The target was acetolactate synthase from Thiotrichales, possibly a single domain of it.

Target sequence: MQQKIYFISMTTENALSVLQRISSIFSRHRINIEQMNVFETANKGVSHFSLVLHSNDEKIQKVVRQLAKVIEVIDIQISNSMPITTEEATNKESLKVA

Starting antibody Fv, numbered sequentially along each chain: VH: EVQLVESGGGLVQPGGSLRLSCAASGFFLRLRDMNWVRQAPGKGLEWVGQIGGTTKGSTTHYAESVKGRFTISRDDSKNSLYLQMNSLKTEDTAVYYCARLSRLASPEAYWGQGTTVTVSS VL: DIVMTQTPLSLSVTPGQPASISCKSSQSLLLFFGFTALNWVLQKPGQSPQRLIYEASFRDSGVPDRFSGSGSGTDFTLKISRVEAEDVGVYYCMQSRELITFGQGTKLEIK

All structures and binding outcomes here were predicted from modeled interfaces, not measured.

The first variant carried L:F32I in CDR-L1 (L: and H: mark the antibody's light and heavy chains; target residues have no prefix). L:Phe32 had rested against Glu93. The variant scored about level with its parent, the starting design, and was not kept. The isoleucine touched Glu93, Ser94 and Leu95, while L:Phe33 lost Glu93, suggesting that packing was redistributed with little net gain.

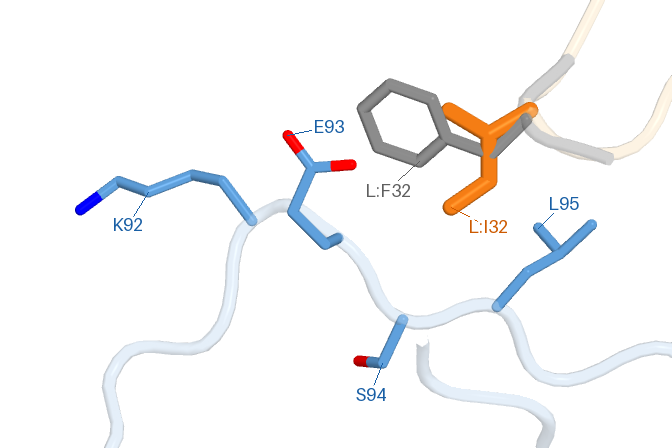
L:F32I near Lys92, Glu93, Ser94 and Leu95, with the old side chain in gray, the new one in orange and target residues in blue. Each close-up shows one of several predicted models, with close polar atoms joined by dashes; the description keeps to bonds found in a majority of the models.

In the same loop, L:F35I replaced a ring that lay against Gln61, Val64, Ile78, Leu95 and Val97. The mutation was predicted to impair binding. The variant could not be placed reliably on the target, so its contacts were unknown. A smaller, branched side chain may have been unable to span this largely hydrophobic patch.

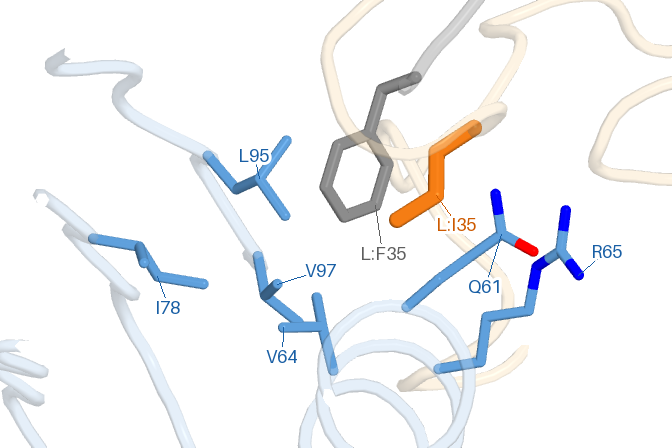
L:F35I with target Gln61, Val64, Arg65, Ile78, Leu95 and Val97.

H:R32G and L:F33Y were made together. H:Arg32 in CDR-H1 had hydrogen-bonded to the backbone of Val73 and Ile74. L:Phe33 had packed against Tyr6, Ile78 to Asn80 and Glu93 to Leu95, with a backbone hydrogen bond to Gln61. The pair scored far below the parent and gave no dependable pose. Glycine cannot supply arginine's side-chain hydrogen bonds, and a tyrosine hydroxyl can be costly to bury, so either could have been responsible.

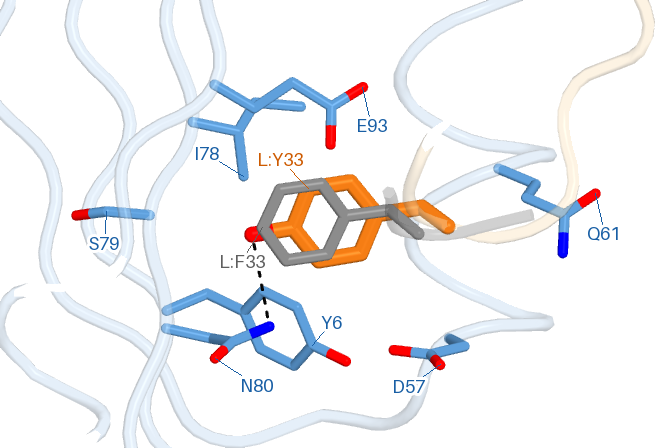
L:F33Y with target Tyr6, Asp57, Gln61, Ile78, Ser79, Asn80 and Glu93.

H:L31F enlarged a CDR-H1 residue that touched Ile74. The predicted effect was about neutral, and the leucine stayed. The ring reached Glu13 and Val46 as well as Ile74, and H:Arg32 gained a salt bridge to Glu13. The contacts did not explain why these additions brought no advantage.

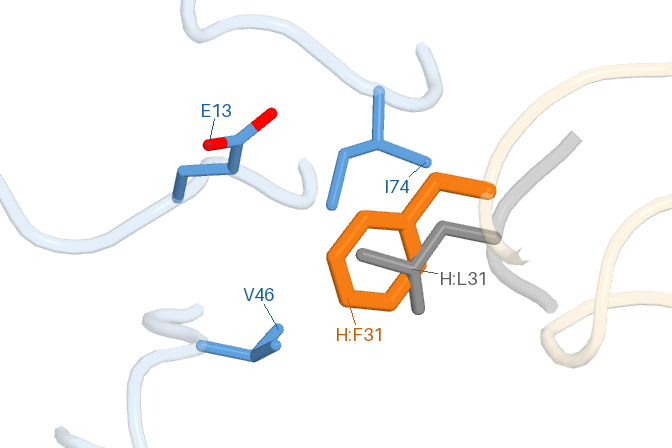
H:L31F beside target Glu13, Val46 and Ile74.

In CDR-H3, H:P107F replaced a proline that sat against Ala68 and Lys69. It was predicted to improve binding, and this variant became the parent. The phenylalanine packed against Ala68 and the stretch from Val73 to Ile76, and the pose shifted. H:Thr54 gained a hydrogen bond to Asn43, H:Thr55 lost its bond to Asp75, H:Leu104 moved from Leu95 and Val97 to Ile76, and L:Phe32 reached Ile78. The ring probably covered nonpolar surface between helix and strand that proline could not reach.

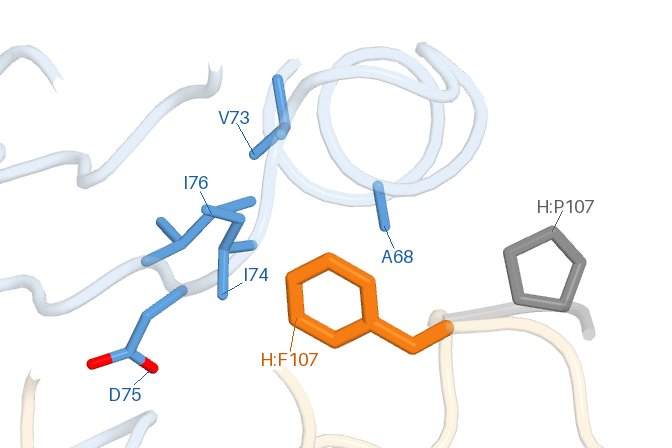
H:P107F with target Ala68 and Val73 to Ile76, the old binder laid onto the new pose.

The next variant combined H:F107Y, at the ring between Ala68 and Ile76, with L:E55R in CDR-L2, where the glutamate had formed a salt bridge with Arg65. It was far inferior by the score, and no trustworthy pose emerged. Facing Arg65 with another positive charge was a plausible cause, as was pushing a hydroxyl into nonpolar surroundings, but the two were not separated.

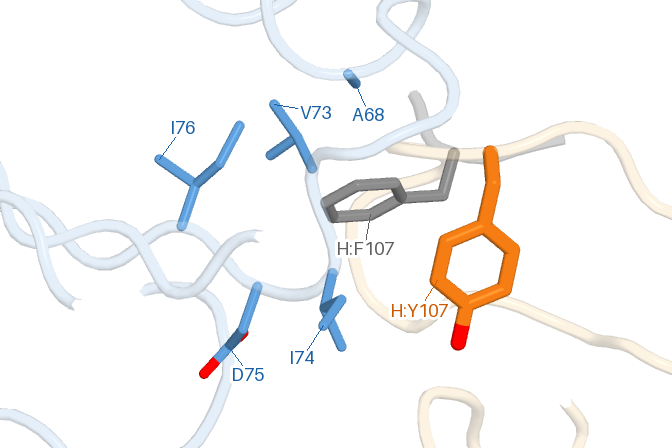
H:F107Y with target Ala68 and Val73 to Ile76, the variant laid onto the parent's pose.

L:F33E was paired with L:E55L. In this parent, L:Phe33 lay against Tyr6, Asp57, Ile78 and Asn80 and bonded to Gln61 through its backbone, while L:Glu55 paired with Arg65. The predicted effect was negative. L:Glu33 sat near the like charge of Asp57, and L:Leu55 made no lasting contact. Lost packing, repulsion and the missing salt bridge could each have contributed.

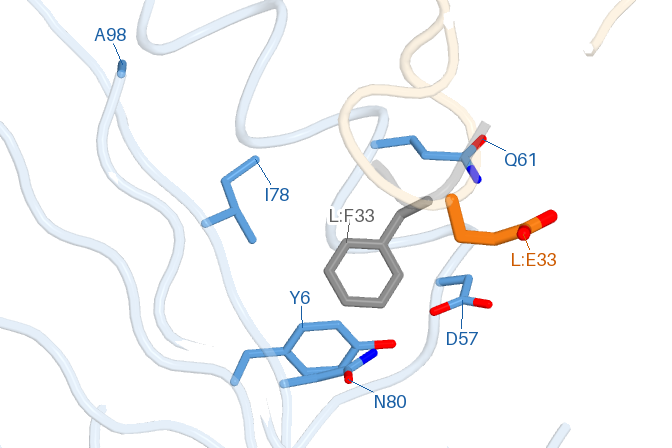
L:F33E among target Tyr6, Asp57, Gln61, Ile78, Asn80 and Ala98.

L:F35R put arginine in place of the ring that now touched Gln61, Val64 and Arg65. This variant scored far below the parent, and its binding mode was left uncertain. Together with the isoleucine result, it suggested that the site favored a broad nonpolar ring, with a positive charge near Arg65 likely adding a further penalty.

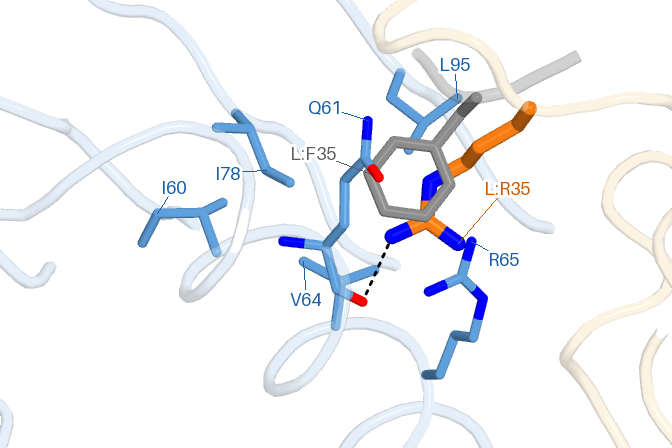
L:F35R with target Ile60, Gln61, Val64, Arg65, Ile78 and Leu95.

L:I100F changed a CDR-L3 residue that had no stable contact with the target. The variant was superior by the score and was carried forward. The phenylalanine made no stable contact either, but H:Lys56 gained a hydrogen bond to the Ala98 backbone, and H:Phe107 picked up Val97 and Ala98 while leaving Asp75. H:Leu104 lost Ile76, and L:Phe32 lost Ile78. The benefit was presumably indirect, perhaps through the way the larger residue supported the neighboring loops.

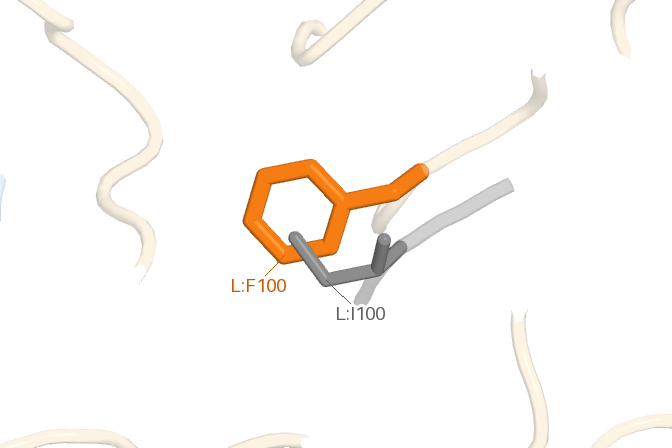
L:I100F, with no target residue close enough to be drawn.

H:R103Y replaced a CDR-H3 arginine that only grazed Leu95 and Lys96. Predicted binding was essentially unchanged, so the parent stood. The tyrosine lay along Lys96, Val97 and Ala98, while H:Leu104 reached Leu95 and H:Ala105 reached Arg65. These gains may have been offset, since H:Arg32 lost a hydrogen bond to the Ile71 backbone and L:Glu55 lost its packing against Arg65.

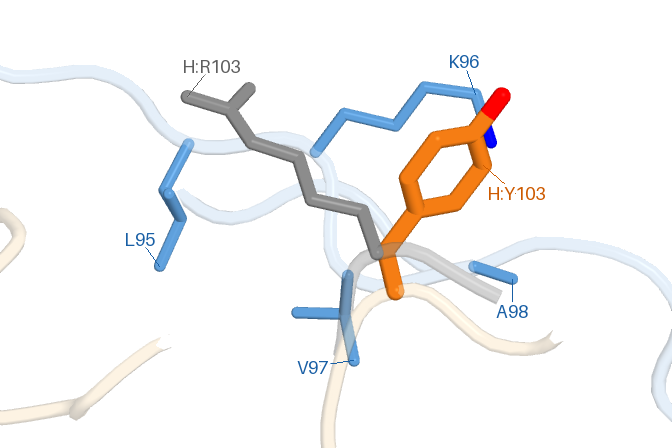
H:R103Y alongside target Leu95, Lys96, Val97 and Ala98.

H:F107D exchanged the ring contacting Ala68, Val73, Ile74, Ile76, Val97 and Ala98 for a short acid. It was predicted to impair binding. The aspartate merely brushed Ala68, although H:Leu104 gained contact with Leu95. This supported the reading that the patch rewarded hydrophobic bulk, which neither aspartate nor proline supplied as phenylalanine did.

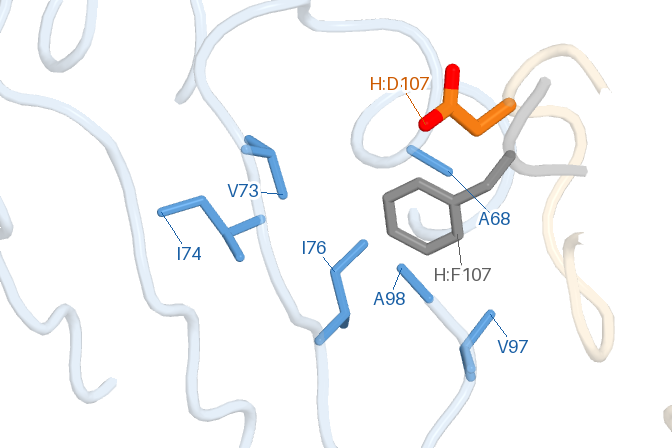
H:F107D with target Ala68, Val73, Ile74, Ile76, Val97 and Ala98.

L:E55W, made alone, replaced the glutamate that both leaned on Arg65 and formed a salt bridge with it. The predicted effect was strongly negative. Tryptophan packed against Val64 and Arg65, which apparently did not compensate for the charge pair. Its bulk may also have mattered, because the earlier variant containing L:E55L had lost the same bridge at a smaller cost.

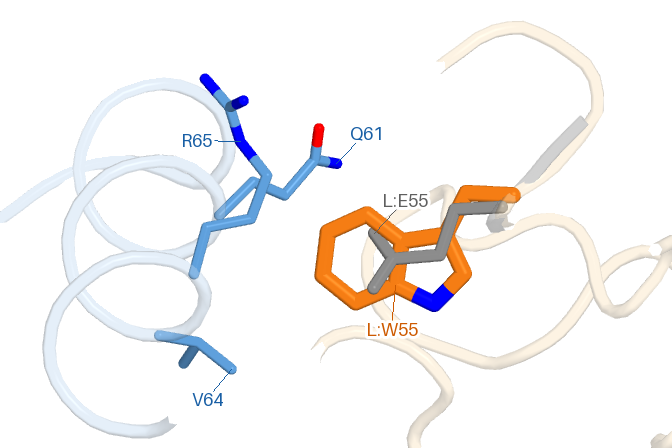
L:E55W near target Gln61, Val64 and Arg65.

In CDR-H2, H:T54G removed a side chain that by now made only glancing contact with Asn43. The variant scored on a par with the parent and was set aside. Glycine had no consistent contact, H:Thr55 gained a hydrogen bond to Lys96, and H:Lys56 lost its bond to the Ala98 backbone. H:Thr54 appeared to contribute little.

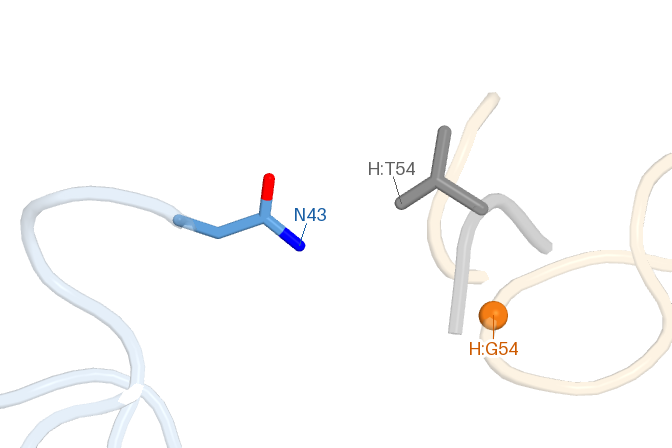
H:T54G beside target Asn43.

H:F28K and L:F58Q replaced two phenylalanines, which had rested on Glu13 and Arg65, respectively. The variant scored above the parent, and both mutations were kept. H:Lys28 formed a salt bridge with Glu13, and L:Gln58 stayed against Arg65, joined by the framework residue L:Tyr54. H:Arg103 bonded to the Lys96 backbone, and H:Leu104 touched Leu95. Polar partners plausibly suited these charged target residues better, though neither mutation could be credited alone.

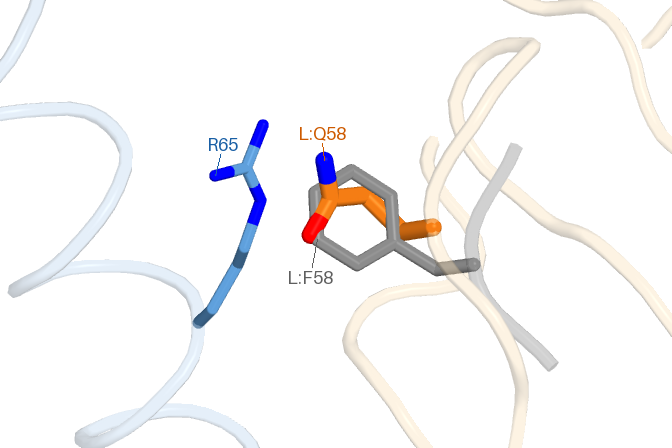
L:F58Q beside target Arg65.

H:L31V and L:E55D shortened two side chains: the leucine touching Glu13 and Ile74, and the glutamate packed and paired with Arg65. Together they were predicted to impair binding greatly. Valine kept only Ile74, while aspartate still bridged to Arg65. The Glu13 salt bridge passed from H:Lys28 to H:Arg32, H:Arg103 lost its bond to Lys96, and H:Arg30 gained bonds to Asn43 and the Lys44 backbone. Shorter reach at either site may have disturbed the fit, but the contacts did not clearly account for so large a loss.

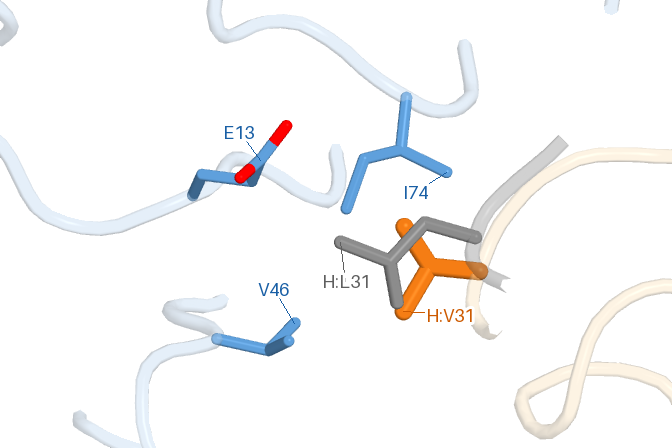
H:L31V with target Glu13, Val46 and Ile74.

H:S106G removed a CDR-H3 side chain that lightly touched Arg65, Ala68 and Lys69. The predicted effect was positive, making this variant the parent. Glycine only skimmed Ala68, but neighboring H:Ala105 settled against Val64 and Arg65. Packing was lost between H:Phe107 and Ile74, L:Phe32 and Ser94, and L:Glu55 and Arg65, though that salt bridge remained. Glycine's small size or backbone freedom may have let the loop sit better against the helix.

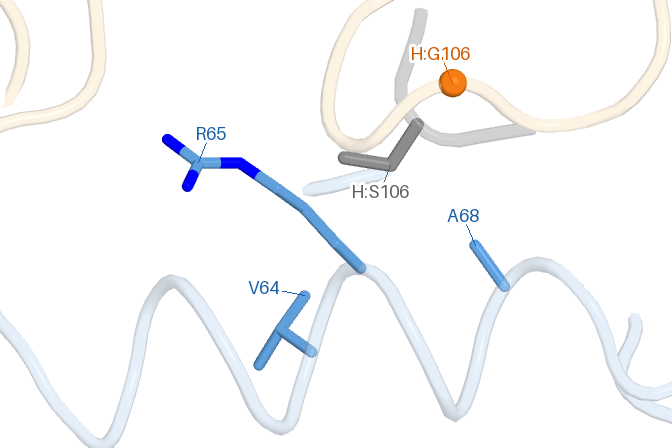
H:S106G near target Val64, Arg65 and Ala68.

H:F107P was combined with L:E55D, changing the ring on Ala68, Val73, Ile76 and Ala98 and the salt-bridge partner of Arg65. By the score, the result was far inferior. Proline scarcely reached Ala68 and Lys69, H:Lys56 lost its bond to Ala98, and H:Ala105 left Val64, while aspartate again kept the bridge. Losing the ring probably hurt, given the earlier results at that position. L:E55D had now appeared in two large predicted losses, but it was not tested alone.

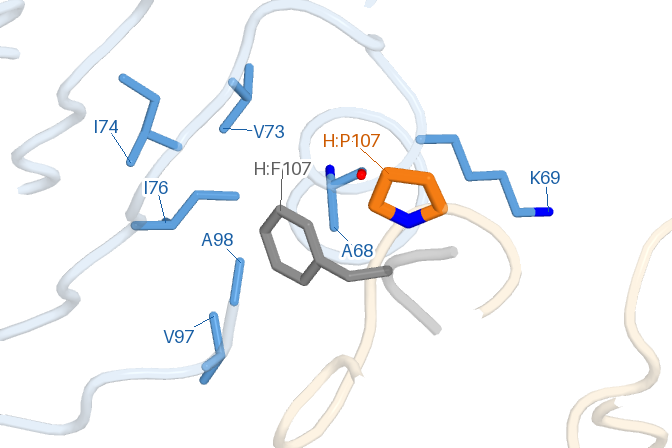
H:F107P with target Ala68, Lys69, Val73, Ile74, Ile76, Val97 and Ala98.

H:G106A added a methyl group where glycine had made faint contact with Ala68. The variant scored below the parent. Alanine packed against Arg65 and Lys69, H:Phe107 regained Ile74 and Val97, and L:Phe32 regained Ser94. However, H:Ala105 lost Arg65, and H:Lys56 lost a salt bridge to Asp75. Since serine had also scored below glycine, even a small side chain here seemed to alter the seating of the loop.

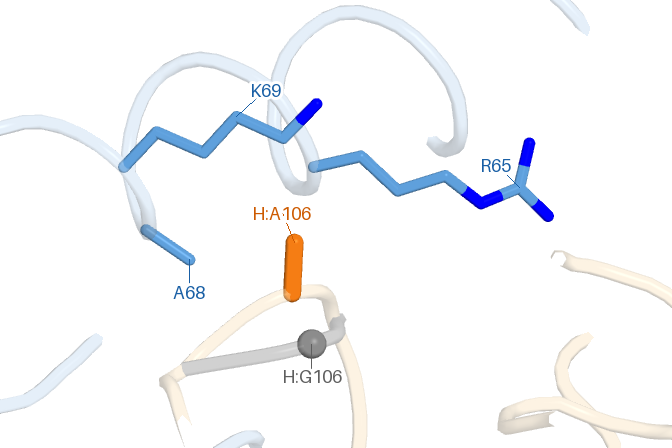
H:G106A near target Arg65, Ala68 and Lys69.

The best design overall carried H:F28K, H:S106G, H:P107F, L:F58Q and L:I100F. It scored far above the starting design, and its interface was modeled with confidence.

Final sequence: VH: EVQLVESGGGLVQPGGSLRLSCAASGFKLRLRDMNWVRQAPGKGLEWVGQIGGTTKGSTTHYAESVKGRFTISRDDSKNSLYLQMNSLKTEDTAVYYCARLSRLAGFEAYWGQGTTVTVSS VL: DIVMTQTPLSLSVTPGQPASISCKSSQSLLLFFGFTALNWVLQKPGQSPQRLIYEASQRDSGVPDRFSGSGSGTDFTLKISRVEAEDVGVYYCMQSRELFTFGQGTKLEIK

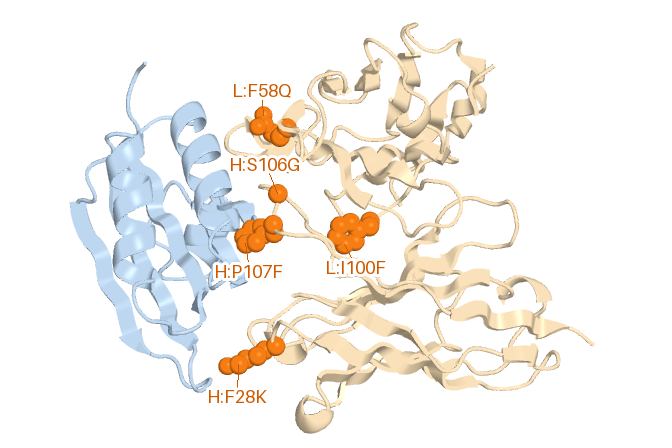
The whole final complex, with the target in pale blue, the binder in pale orange and the side chains that differ from the start as orange spheres.

The predictions favored aromatic rings on the target's nonpolar patches. H:Phe107 covered Ala68, Val73, Ile76 and Ala98, and scored above both proline and aspartate. L:Phe35 covered Gln61, Val64, Ile78 and Leu95, and scored above isoleucine and arginine. L:Phe33 packed broadly around Tyr6, Ile78 and Leu95, although it was changed only alongside other mutations. Glycine was favored at H:106 and phenylalanine at L:100, both probably for their effect on loop placement.

Around those patches, the favored design met charge with complementary or polar side chains. L:Glu55 paired with Arg65, flanked by L:Tyr54 and L:Gln58, and every variant that replaced this glutamate scored below its parent. H:Lys28 paired with Glu13, H:Thr55 and H:Lys56 engaged Asp75, and H:Arg32, H:Arg103 and H:Leu104 hydrogen-bonded to the target's backbone.

The predictions argued against charged or smaller residues in place of the central rings, like charges near Arg65 or Asp57, and a side chain at H:106. They also gave reason for caution about shortening L:Glu55, even with its charge preserved. Extra contacts from L:32, H:31 or H:103 brought no predicted gain.